# Designing a nanobody against ArdR

The target is the antirestriction protein ArdR from Marinobacter: MNDHTNCIRLAQAWRDDRPQLAGTGFVVVCNDQSCGWINMIRNPECWAPGCIAVGTNGDLWQAMGGNDYDGAARWERITHTTENDQ

The starting nanobody, numbered sequentially along its chain, is: QVQLVESGGGLVQAGGSLRLSCAASGYTSGSRMMGWFRQAPGKEREGVAAMNIYSGATLYADSVKGRFTISRDKGKNTVYLQMDSLKPEDTATYYCAAGGPGFNTLEWMQWGQGTQVTVSS

All structures and outcomes here are computed by a model, so they are plausible predictions that no measurement has confirmed.

## CDR1 and CDR3 together

What does R32W+P101E+M109Q do, with one edit in CDR1 and two in CDR3? Predicted affinity falls sharply. In the starting binder, R32 lies against target C46, W47, A48 and D68, P101 against target I38, R42 and N43, and M109 against target W14 and the S34–G36 strand. The variant cannot be placed reliably on ArdR, and with three interface residues changed at once, none can be singled out.

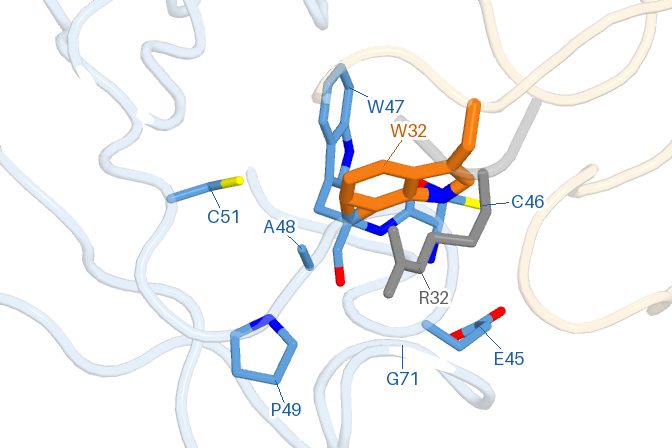
R32W near target C46, W47 and A48, with the old side chain gray, the new one orange and target residues blue. These views use one predicted model apiece and draw its polar contacts as dashes; a bond that most other predictions lack is treated as absent in the text.

How does R32V+G99W fare in the same loops? It is expected to hurt. Valine lacks the reach and polar tip that let binder R32 hydrogen-bond to the backbone of target D68, while tryptophan adds bulk where binder G99 grazes target C35 and W47. Either could be responsible, but the modelled complex is too uncertain to tell.

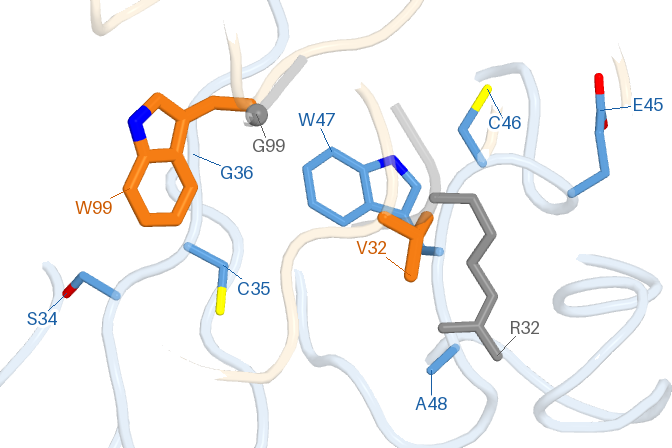
R32V+G99W, with target S34–G36 and E45–A48.

## Along CDR1

What about the small edit G30S? Predicted affinity falls. Binder G30 forms a main-chain hydrogen bond with the backbone of target A48, and the serine variant has no dependable placement. Glycine takes little room and allows unusual backbone angles, and either property might matter here.

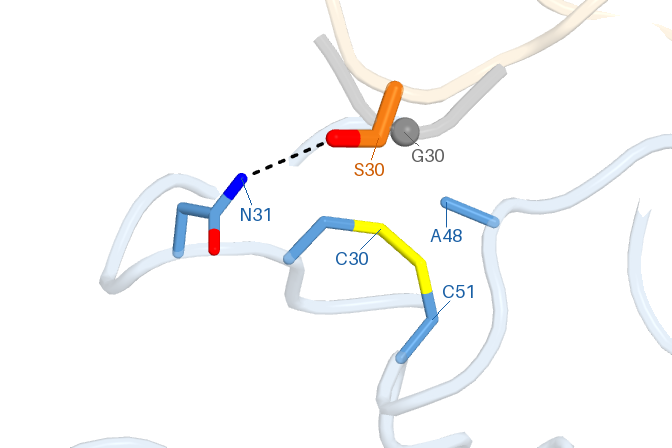
G30S beside target C30, N31, A48 and C51.

And if the same position takes proline, in G30P? This is also expected to hurt, and again the binding geometry is unresolved. Proline restricts the backbone and lacks an amide hydrogen, but since serine loses too, the simpler inference is that the approach to target A48 favors glycine itself.

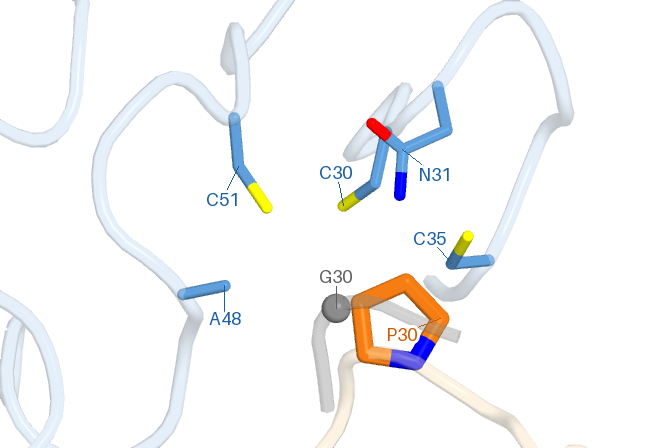
G30P among target C30, N31, C35, A48 and C51.

Does T28I make a difference? Predicted affinity stays about level. Binder T28 only brushes target N31, and isoleucine finds no lasting partner, as might be expected at the edge of an interface. The edit is not kept.

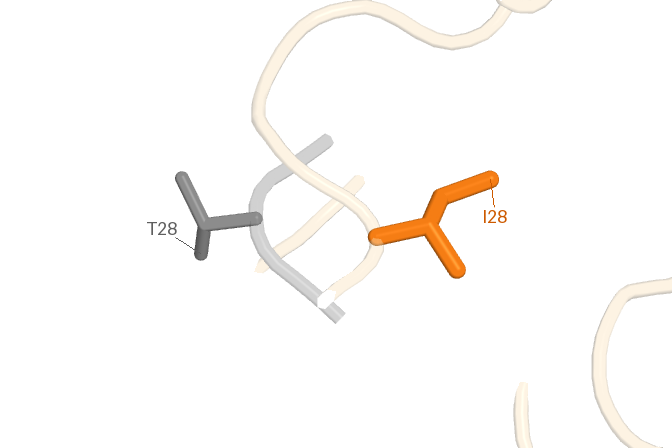
T28I, with the old binder laid onto the new pose and no target residue near enough to draw.

What comes of adding a positive charge next door with S29R? The prediction is essentially unchanged. Binder S29 skims target C35, and arginine skims target A48 instead. Elsewhere, binder Y54 gains a backbone hydrogen bond to target Y69 and binder E107 meets target I38, without evident benefit. The starting design remains the running best.

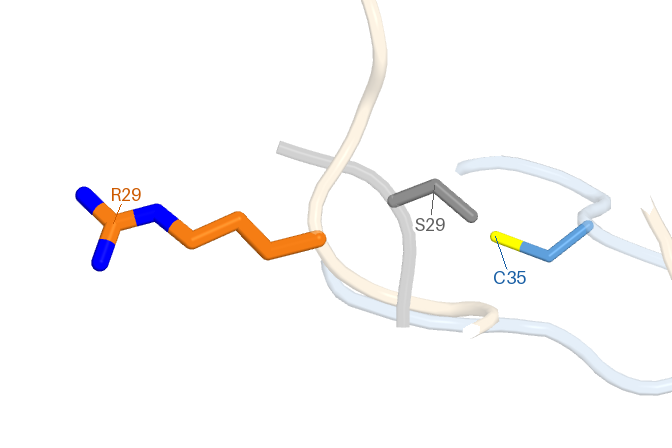
S29R next to target C35.

## CDR3, with edits in CDR1

What follows from S29N+F103L+M109F? Predicted affinity rises, and all three edits enter the running best. In CDR3, F109 keeps methionine's contacts with target W14 and G36 and trades S34 and C35 for L21 and W37. An aromatic ring plausibly suits these hydrophobic neighbors. Binder N29 lightly touches target C30 and Q33 as well as C35, while binder position 103 has no persistent contact before or after. F109 offers the clearest explanation, but the trial does not isolate it.

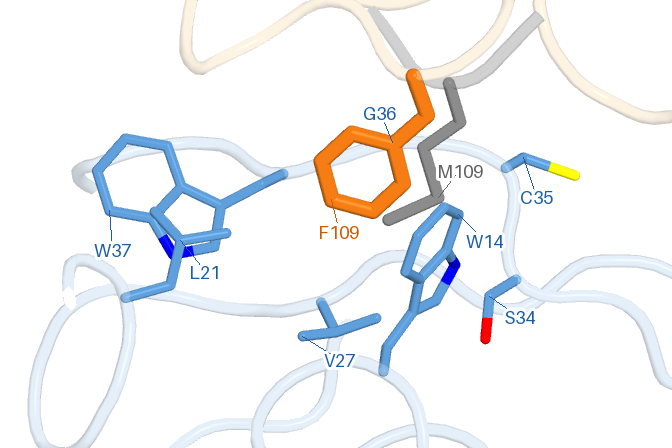
M109F with target W14, L21, V27 and S34–W37.

Starting from that design, how does M33S+P101M+F109G do? The combination is expected to hurt. In CDR1, S33 hardly reaches target C46, where methionine rested, and binder G109 has only faint contact with the patch around target W14. Binder M101 keeps proline's partners and adds target R42 and W47, but binder E107 loses its salt bridge to R42. Lost hydrophobic packing and charge pairing may outweigh the new contacts.

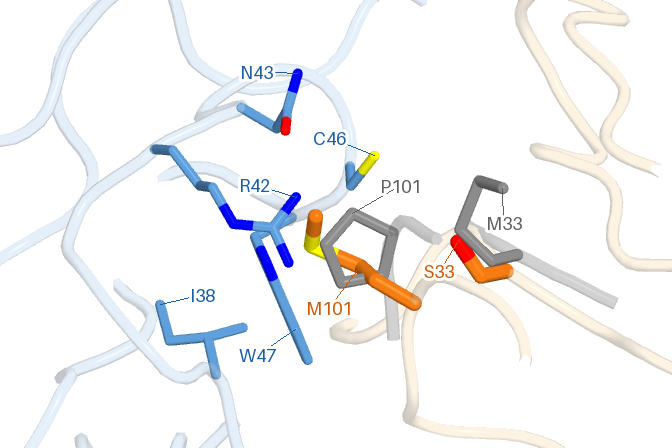
M33S+P101M beside target I38, R42, N43, C46 and W47.

What does G99Y do alone in CDR3? Predicted affinity falls steeply. Binder G99 sits just within reach of target C35 and W47, and with tyrosine the model finds no trustworthy arrangement. Together with the earlier variant containing G99W, this suggests there is no room for a large ring, or that the loop needs glycine's flexibility.

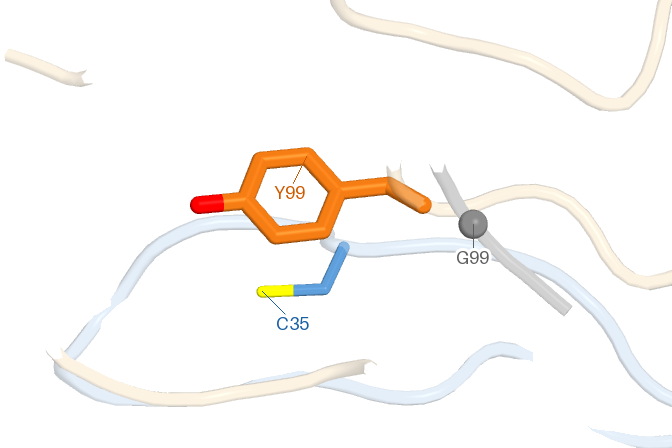
G99Y near target C35.

## CDR2 and CDR3

How does CDR2 respond to N52K+Y54S? The pair is expected to help, and it joins the running best. Binder N52 hydrogen-bonds to the backbone of target E45, whereas lysine lies along E45 and C46 and forms a salt bridge with E45. Binder S54 keeps tyrosine's contact with target Y69 and adds a hydrogen bond to target D70. A positive charge and a small hydroxyl group both seem suited to this acidic surface, though their shares cannot be separated. Meanwhile, binder F109 exchanges target L21 for S34.

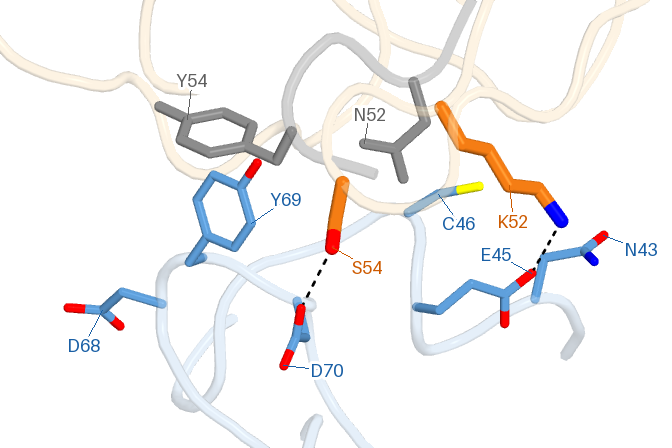
N52K+Y54S with target N43, E45, C46 and D68–D70.

What is the effect of G100S+N104Q in CDR3? Predicted affinity falls. Where glycine made only glancing contacts, binder S100 hydrogen-bonds to the backbone of target W37 and leans on target W47. Binder Q104 loses asparagine's slight touch on W37. Farther away, binder S54 loses its hydrogen bond to target D70, and binder E107 its salt bridge to target R42. A local gain may therefore cost more valuable interactions elsewhere.

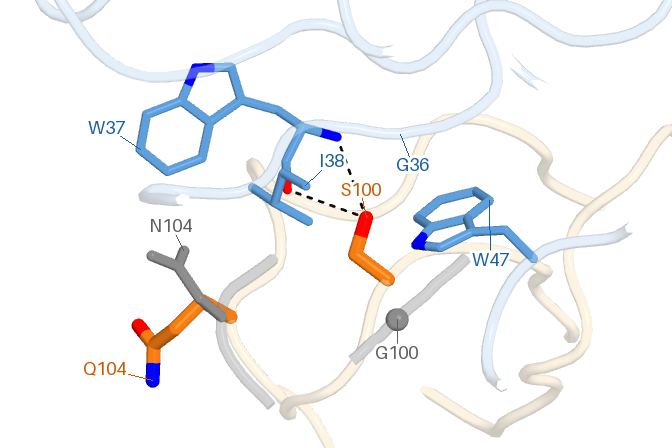
G100S+N104Q alongside target G36, W37, I38 and W47.

What happens with I53M+S54N+Q110L, spanning both loops? It is expected to hurt badly. Binder positions 53 and 110 give up light contacts with target Y69 and Q33, respectively. Binder N54 bonds to the backbone of target D70 instead of its side chain, and binder F109 slips off target S34 and W37. New contacts from binder M33 and E107 apparently do not compensate, and no single edit can be blamed.

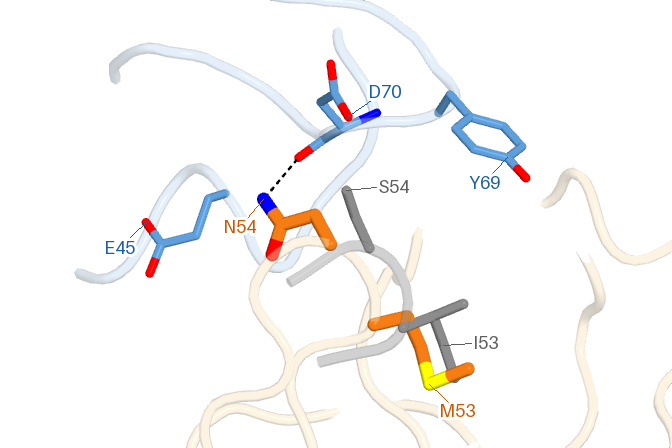
I53M+S54N near target E45, Y69 and D70.

## CDR1 and the start of CDR3

How do two leucines, R32L+P101L, perform? Predicted affinity falls a long way. Binder L32 preserves the main-chain bond to target C46 and still rests against C46 and W47, but loses arginine's hydrogen bonds to the backbone of target D68 and Y69. Binder L101 loses target N43, and binder S54 no longer bonds to target D70. Arginine's polar tip probably matters, although position 32 is never edited alone.

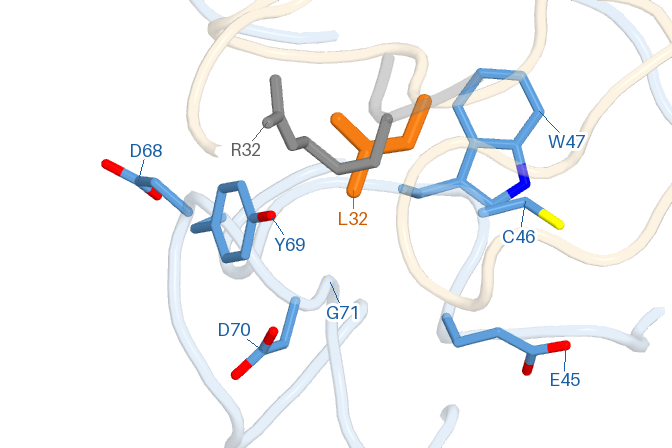
R32L with target E45–W47 and D68–G71.

What does G100W bring to CDR3? The result is a large fall in predicted affinity. Binder G100 lies lightly against target W37, I38 and W47, while the tryptophan variant cannot be positioned with any certainty. Those neighbors are hydrophobic, but as the variant containing the much smaller serine also loses, the loop may depend on glycine's size or flexibility.

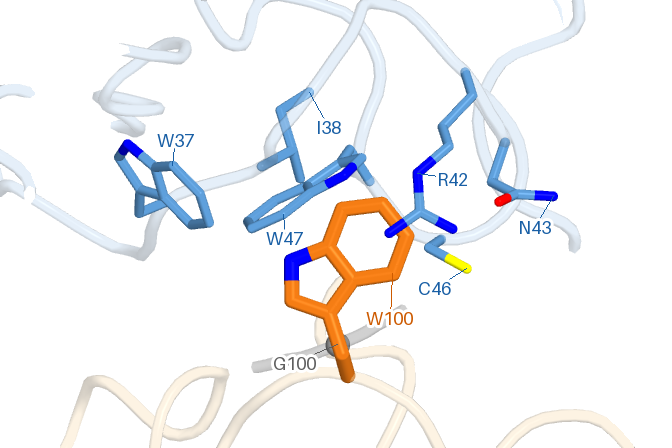
G100W among target W37, I38, R42, N43, C46 and W47.

How does CDR1 take a negative charge with S31D? The edit is expected to hurt greatly. Binder S31 nestles against target W47, and the aspartate variant yields no reliable complex. One possible reason is the cost of burying a carboxylate beside a tryptophan, near an already acidic target loop.

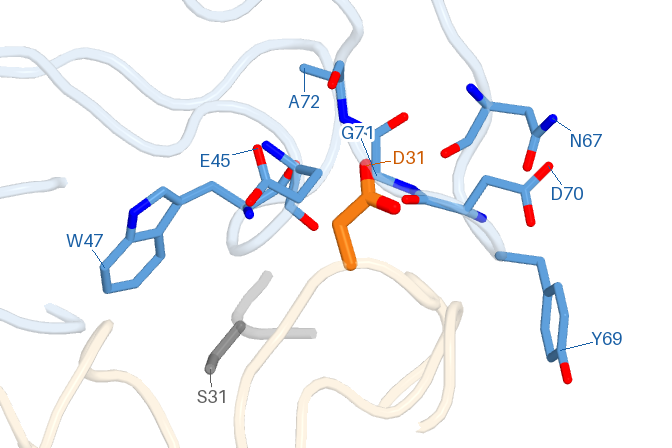
S31D laid onto the earlier design's pose, with target E45, W47, Y69 and D70.

What does T28I do in the current running best? This time predicted affinity rises, and the edit is kept. As before, binder position 28 loses its faint contact with target N31 and gains no steady replacement. Nearby, however, binder Y27 now touches and hydrogen-bonds to target D68, and binder R32 forms a salt bridge with D68. Isoleucine may shift CDR1 in a way that depends on the edits kept since its earlier, neutral trial, but its own contacts do not explain the gain.

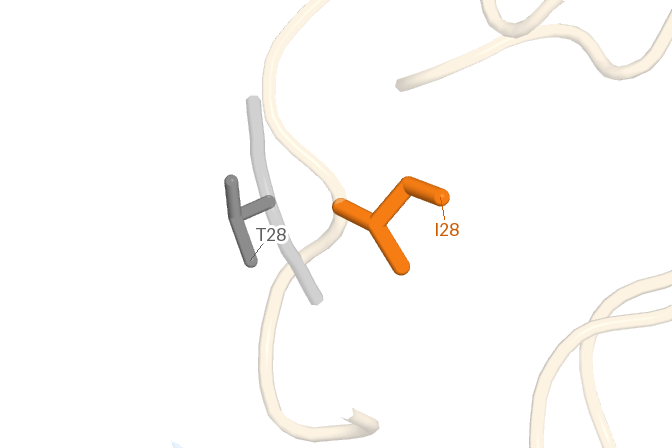
T28I, with no target residue close enough to be shown.

## The whole interface

The best design overall carries T28I+S29N+N52K+Y54S+F103L+M109F. Its interface is modelled with confidence, and its predicted affinity is far above that of the start.

Its sequence is: QVQLVESGGGLVQAGGSLRLSCAASGYINGSRMMGWFRQAPGKEREGVAAMKISSGATLYADSVKGRFTISRDKGKNTVYLQMDSLKPEDTATYYCAAGGPGLNTLEWFQWGQGTQVTVSS

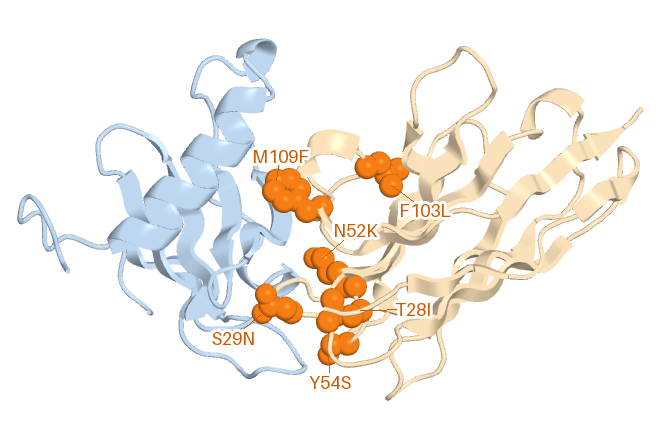
The final complex, with ArdR pale blue, the nanobody pale orange and the side chains that differ from the start as orange spheres.

The predictions favor a binder that meets ArdR's acidic residues with positive charges and hydrogen-bond donors: K52 for target E45, R32 and Y27 for target D68, and a small S54 for target D70. In CDR1, they favor G30 and a small, uncharged S31, which with R32 fit closely against target C46–A48. A polar N29 hydrogen-bonds to target C30, N31 and Q33, while binder I28 seems to help indirectly and only in context.

In CDR3, the favored arrangement sets an aromatic F109 against target W14 and S34–W37, a hydrophobic L106 against target L21, and a compact P101 against target I38, R42, N43 and C46. An acidic E107 pairs with target R42.

The predictions argue against replacing binder G30, putting large rings at binder positions 99 or 100, or placing aspartate at 31. Less directly, the combined edits warn against removing binder R32, P101 or F109, and against gaining new contacts at the expense of the hydrogen bond to target D70 or the salt bridge to target R42.